Interviewer: The target is a YheC/YheD family protein from Paenibacillus, and the binder is a nanobody.

Target sequence: MKSGKKRRHRISDKWAKTNALLGDKGLRLYIPQTRRFSQYTLRSMLEAYGMVYVKPVRGSLGRGVMRVEREAGGGYAYQLGSNRRSFGSFDACHLAIKRDIAGKSYLVQRGIHLLKYEGRAFDLRVVVQKSPSGGFEATGTVARVSYPGKIVTNGSQGGTILPADQVLQPHVGSGQKDAMIAHLERIGIQTIRQLRRRYPGMVEIGLDIAIDSQLRPWILEVNTTPDHCPFAILQDQTMIRRIIHYGRQYGVTYRLNCNKAKTVL

Starting nanobody: EVQLVESGGGLVQAGGSLRLFCAASGFTFSDYGMAWLRQAPGKRREWVALIFLGIGPIYAKSVKDRFTISRDNAKNTVSLQMNSLKPEDTAIYFCAKFSLWFSDNGLSWGQGTQVTVSS

Structure prediction before any mutation:
Amino acid sequence: MKSGKKRRHRISDKWAKTNALLGDKGLRLYIPQTRRFSQYTLRSMLEAYGMVYVKPVRGSLGRGVMRVEREAGGGYAYQLGSNRRSFGSFDACHLAIKRDIAGKSYLVQRGIHLLKYEGRAFDLRVVVQKSPSGGFEATGTVARVSYPGKIVTNGSQGGTILPADQVLQPHVGSGQKDAMIAHLERIGIQTIRQLRRRYPGMVEIGLDIAIDSQLRPWILEVNTTPDHCPFAILQDQTMIRRIIHYGRQYGVTYRLNCNKAKTVL
Amino acid sequence: EVQLVESGGGLVQAGGSLRLFCAASGFTFSDYGMAWLRQAPGKRREWVALIFLGIGPIYAKSVKDRFTISRDNAKNTVSLQMNSLKPEDTAIYFCAKFSLWFSDNGLSWGQGTQVTVSS
């Protein structure tokens, strides 16, 4: 007898997902330039953007992610975890990064300077799921506020979970928060539709979206087996109940182990 | 100079339809998001429909499935097809160009066109 429960299909290759999304001309506007890591791509993208992220093609929880930047005065630096190193030349910086990469496949992505809430960078998690009525719906949006000194906002690294409208309020006029969130939701729906062209069985995603100082949204990553714990720890349980309900309609039961993130700064 | 000129307003019976137009000039039209907003008597201005770059249109809950925003980049026009009109839709309707995103410094709108829906 077969189990009545389905497992979510993990697509761990960030490069493959990015390339699938770049097939949509509209989504390209929301994707930071991303290239495979090499000495050439690191140099050219640092020259173009001043700050980039070097991250593993496969990985999770922000592990192995490096922020690399040109310094004022002509030097270079990168940060891995809480460890920041500075170099007088590009070649020295590149060699140190290459040692930390240890032969694994990495990407270089344009760095986005994130908006801040009370002095801390944040991004937004947007969940999109197959709807019981057909099609796809955005079922939850939540803010992930970074732990001080971290270069990632992932809650498992000590980040704080807050309602999206709370962190957006200082940045967007009161009547425009709902329109901003609706915009992110539409980006999410278009994203899963585009991914399904390559991965037709996909029923849910979690997008990590940065907002920059010009209020432009950027898709930093698409998670195909998103952790829904950020929604489970909010005071308002409406979004997590909807997420769970939708997942049940396509045969998914979530295991929610929610012991690392906070809801207070 | 940015100019946004709304037209197509008027008096219509409840359940009727109207189509609003906005002619845009003074900027590179295809590089900007466009919107319709409205202001009812005694109320603050509220957004009605938005068209962002590369992403499908977004509607306020109160008008979803009744109103359709569209843009024509060749003619520099935005339109709003309004169907199944209700007295609550009575307002001055404004076409707006907003900065690529939600920056206050990029929001411009026209003088508006009156829509009156009688019961």

Where is the site?

Designer: It is largely helical, taking in the target's Gln176 to Gln190, the region around Tyr30, and neighboring loops. Numbering runs sequentially along each chain, without an antibody scheme. Every structure and effect on binding here comes from computation rather than experiment.

Interviewer: What does Phe52→Tyr/Pro57→Thr do in the nanobody's CDR2?

Designer: It is predicted to bind far worse than the start, our reference until something improves on it. Phe52 rests against target His183, while Pro57 only grazes Arg186. The mutant cannot be placed reliably, so neither mutation can be singled out.

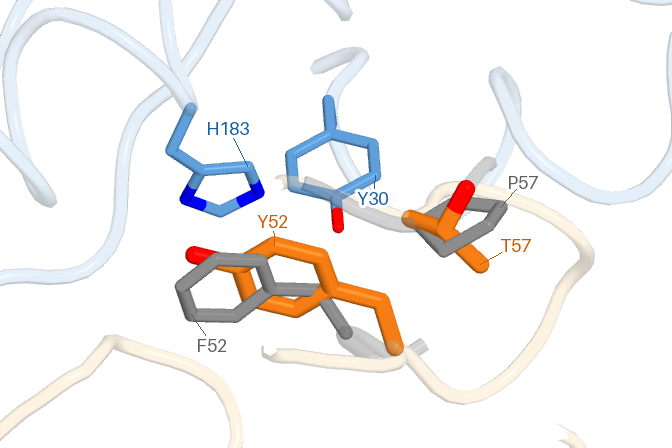
Phe52→Tyr/Pro57→Thr overlaid on the reference pose, with old side chains gray, new ones orange, and target Tyr30 and His183 blue. Each close-up shows one of several predicted models, with close polar atoms joined by dashes; the text counts only contacts that most of the models share.

Interviewer: And Trp101→Asp/Leu107→Phe in CDR3?

Designer: That pair is expected to reduce affinity sharply. Trp101 lies against target Tyr30, His183 and Leu215 through Pro217, whereas Leu107 hardly reaches Gln176. No dependable pose emerges. Trading a broad ring for a small charged group is a plausible cause, but it isn't isolated.

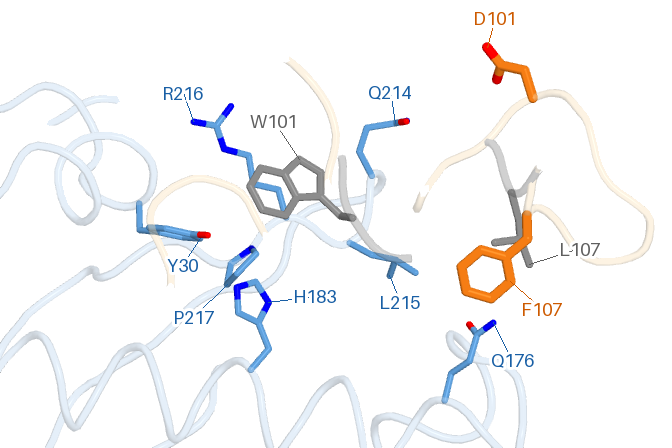
Trp101→Asp/Leu107→Phe overlaid on the reference pose, near target Tyr30, Gln176, His183 and Leu215.

Interviewer: What about Phe52→Tyr alone?

Designer: It is predicted to bind worse. The ring now only brushes target His183, and binder Phe102 loses target Leu215. The added hydroxyl may fit poorly against the helix.

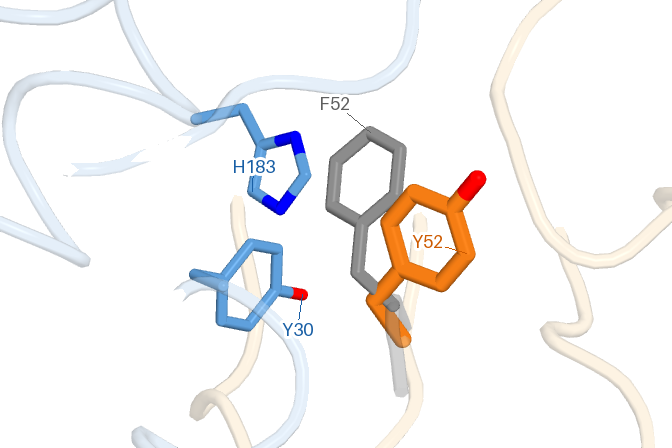
Phe52→Tyr beside target Tyr30 and His183.

Interviewer: How does Ser99→Pro in CDR3 fare?

Designer: It is expected to enhance affinity, and becomes the reference. Neither residue touches the target steadily, so contacts don't explain the gain. Proline restricts the backbone and may steady the loop.

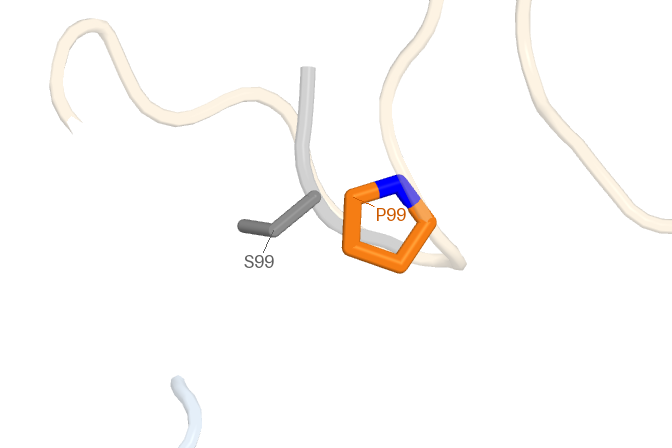
Ser99→Pro, with no target residue close enough to draw.

Interviewer: What happens with Ile55→Val/Phe102→Lys?

Designer: This mutant is predicted to bind better, and both mutations carry forward. The pose shifts. In CDR2, Val55 keeps target Arg186 and Ile187 but exchanges Tyr30 for Gln190. In CDR3, where Phe102 touched target Gln176, Lys102 meets Val172 and hydrogen-bonds to the backbones of Gln169 and His171. Binder Leu50 gains contact with target Ala179, and binder Phe52 and Gly56 with Arg186. Either mutation could be responsible.

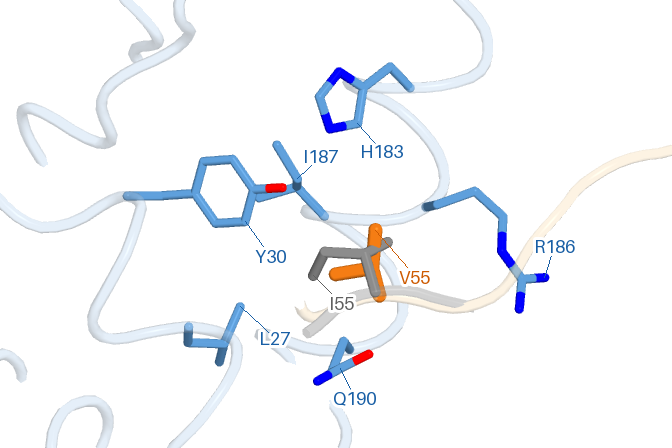
Ile55→Val among target Tyr30, Arg186, Ile187 and Gln190.

Interviewer: And Gly54→Ala in CDR2?

Designer: A large reduction in affinity is expected. Gly54's backbone hydrogen bond to target Gln190 gives way to alanine touching Gly26, and binder Phe52 and Gly56 both lose target Arg186. The loop may need a shape that glycine adopts more easily.

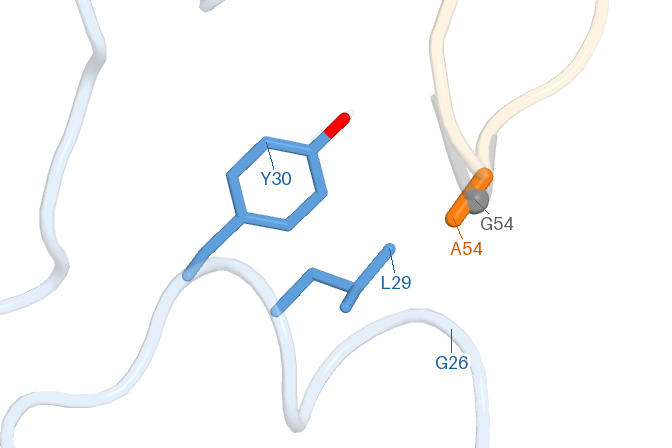
Gly54→Ala near target Gly26, Leu29 and Tyr30.

Interviewer: What of Phe52→Arg/Ile58→Tyr, in the same loop?

Designer: It is predicted to be very damaging, with no trustworthy pose. Both original residues lean on target Arg186, and Phe52 also on His183. Placing one arginine near another could cause repulsion, though the bulkier tyrosine may contribute.

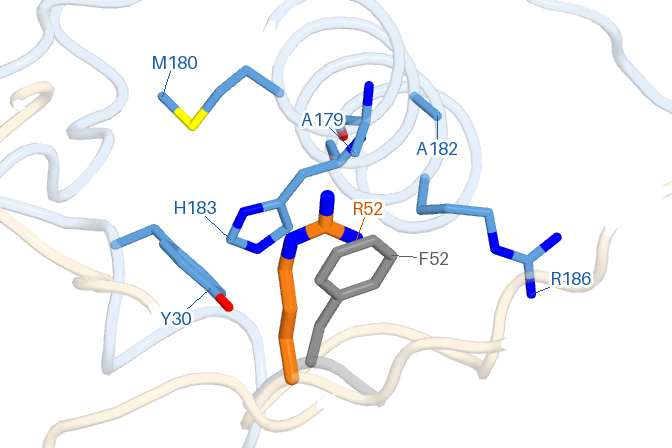
Phe52→Arg overlaid on the reference pose, near target Ala182, His183 and Arg186.

Interviewer: How about Leu50→Met/Lys102→Arg?

Designer: The pair is predicted to be tolerated without gain, so the reference stays. In CDR2, methionine touches target Ala179 as leucine does. Arginine keeps lysine's two hydrogen bonds while resting on target Pro170 instead of Val172. Binder Phe52 adds target Ala182, but the chemistry changes little.

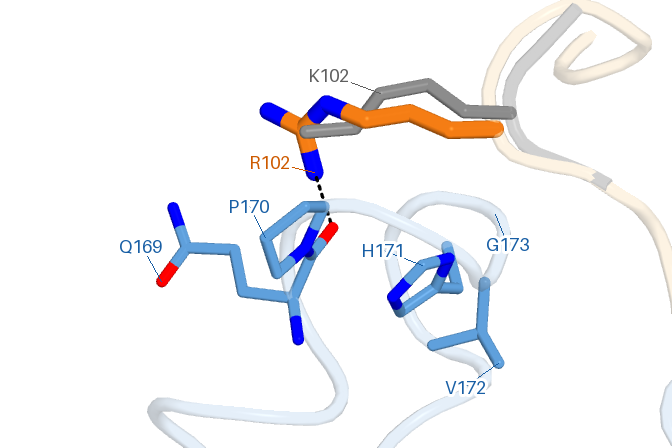
Lys102→Arg beside target Gln169 through Gly173.

Interviewer: What does Tyr32→Pro do in CDR1?

Designer: It is expected to reduce affinity. Neither residue has a lasting target contact, yet binder Phe52 loses target Arg186. The effect is presumably indirect, perhaps through loop shape.

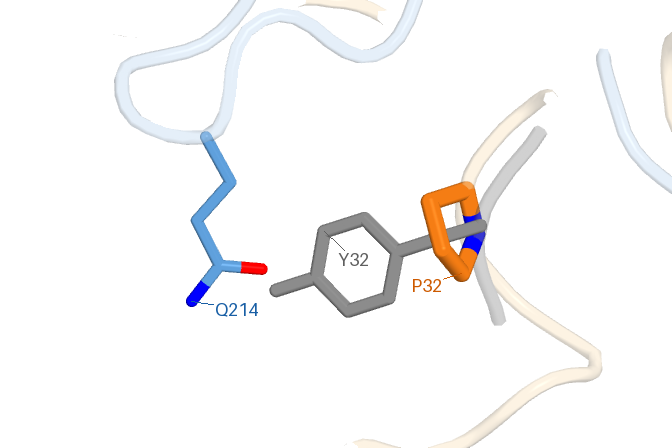
Tyr32→Pro with target Gln214.

Interviewer: And Gly56→Tyr in CDR2?

Designer: That mutant is predicted to bind far worse. Its backbone keeps the hydrogen bond to target Arg186 and adds one to Gln190, so the contacts don't account for it. Replacing glycine may strain the turn.

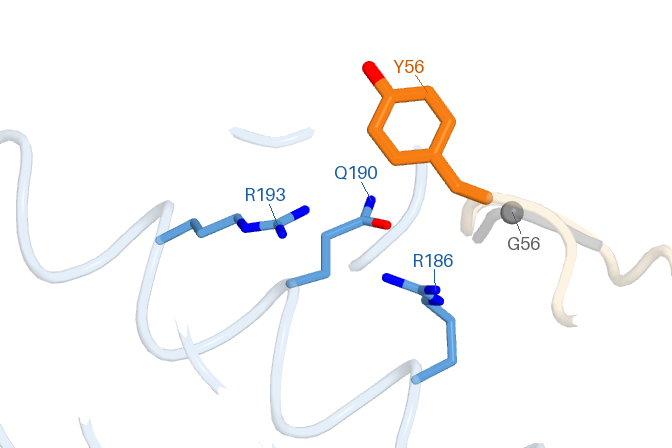
Gly56→Tyr near target Arg186, Gln190 and Arg193.

Interviewer: What about its neighbor, Val55→Thr?

Designer: It is predicted to be damaging. Threonine retains target Gln190 but loses Arg186 and Ile187, although binder Trp47 picks up target Ala179. Since valine and threonine are similar in size, this patch probably prefers a methyl to a hydroxyl.

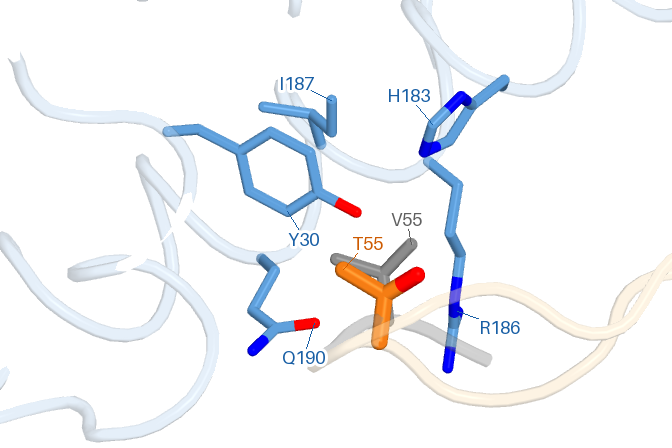
Val55→Thr beside target Arg186, Ile187 and Gln190.

Interviewer: How does Leu100→Ile in CDR3 compare?

Designer: Predicted affinity is about unchanged, and leucine stays. Both residues touch target Gln176 and hydrogen-bond through their backbone to Gly173 and Gln176, which may explain the tolerance. Isoleucine's extra packing against Gly173, and a new bond from binder Lys97 to Gln176, bring no clear benefit.

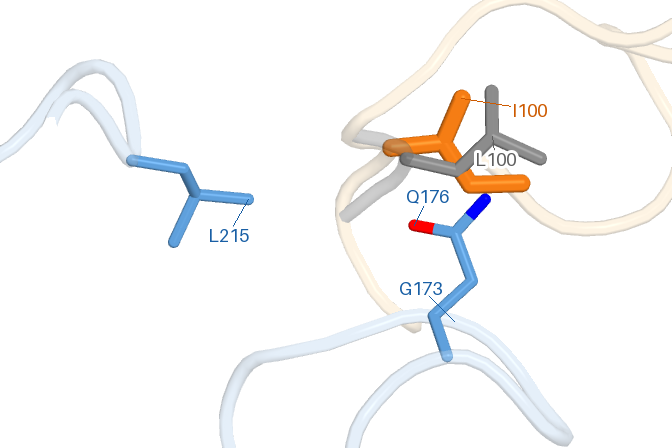
Leu100→Ile with target Gly173, Gln176 and Leu215.

Interviewer: And Leu50→Tyr?

Designer: It is expected to enhance affinity greatly, giving a new reference. Leucine reaches only target Ala179, while tyrosine spans Ala179 and Gln176. Binder Phe52 gains target Ala182, and binder Lys97 bonds to Gln176. Each of those two extras also appears in a neutral mutant, so the likelier cause is the ring covering helix surface that leucine and methionine miss.

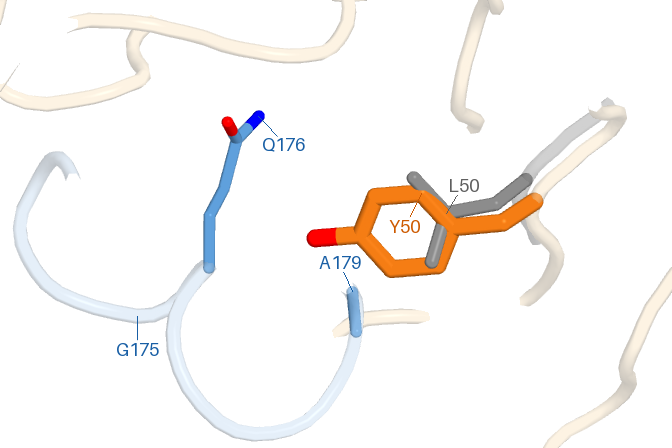
Leu50→Tyr beside target Gly175, Gln176 and Ala179.

Interviewer: What comes of Leu53→Lys in CDR2?

Designer: Much worse binding is predicted. The backbone bond to target Tyr30 survives, and lysine adds contact with Leu29. However, binder Lys97 loses its bond to target Gln176. Binder Trp101 loses its Ser213 hydrogen bond and Gln214 contact, settling against target His171 and Ser213 instead. A charge beside hydrophobic residues may unsettle the wider interface.

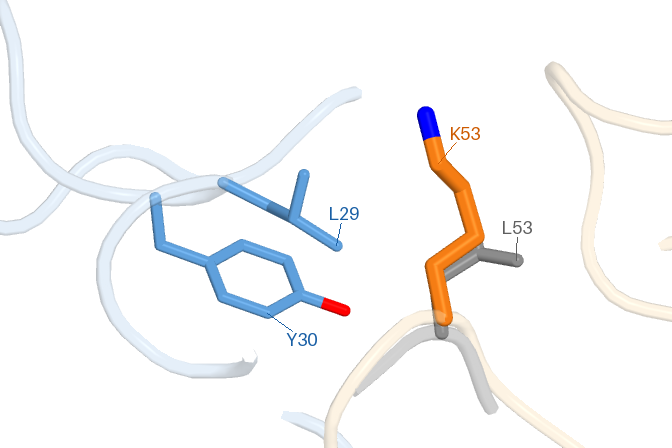
Leu53→Lys near target Leu29 and Tyr30.

Interviewer: And Phe98→Tyr in CDR3?

Designer: It is predicted to be tolerated, about level with the reference, and isn't kept. Both rings cover target Ala179, Met180 and His183. Tyrosine adds a hydrogen bond to His183 but gives up Gln176, changes that may cancel.

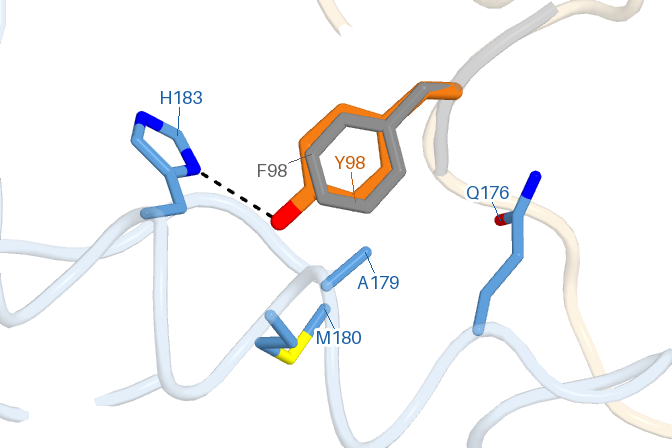
Phe98→Tyr among target Gln176, Ala179, Met180 and His183.

Interviewer: Which design is best overall?

Designer: Leu50→Tyr/Ile55→Val/Ser99→Pro/Phe102→Lys, which has a confidently modelled interface and is predicted to bind far better than the start.

Its sequence: EVQLVESGGGLVQAGGSLRLFCAASGFTFSDYGMAWLRQAPGKRREWVAYIFLGVGPIYAKSVKDRFTISRDNAKNTVSLQMNSLKPEDTAIYFCAKFPLWKSDNGLSWGQGTQVTVSS

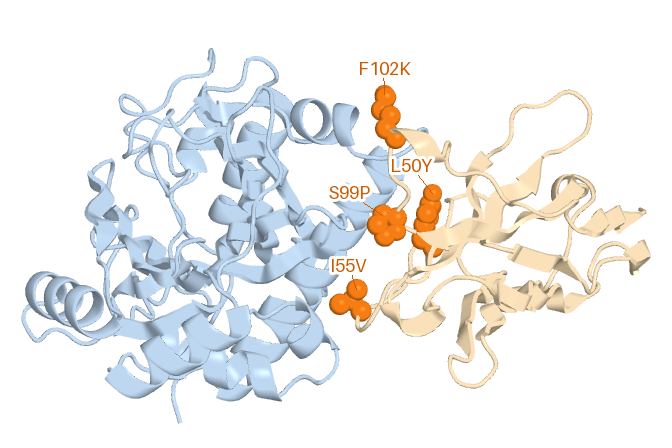
The final complex, with the target pale blue, the binder pale orange, and side chains differing from the start as orange spheres.

Interviewer: So what does this target want from a binder?

Designer: The predictions favor aromatic rings along the target helix from Gln176 to Arg186: tyrosine at binder position 50, phenylalanine at 52, and either at 98. Nonpolar Val55 and Ile58 extend that packing around target Arg186, while Gly54 and Gly56 supply backbone hydrogen bonds.

In CDR3, Pro99 now rests on target Met180 and Leu215, and Trp101 engages Ser213 through Leu215. Leucine or isoleucine serves at binder position 100, and lysine or arginine appears suitable at 102, both positions bonding to the target's backbone.

The predictions argue against replacing those two glycines, adding a hydroxyl at 52 or 55, or placing lysine at 53 or proline at 32. Charges at 52 and 101 also look unfavorable, though that evidence comes only from paired mutations.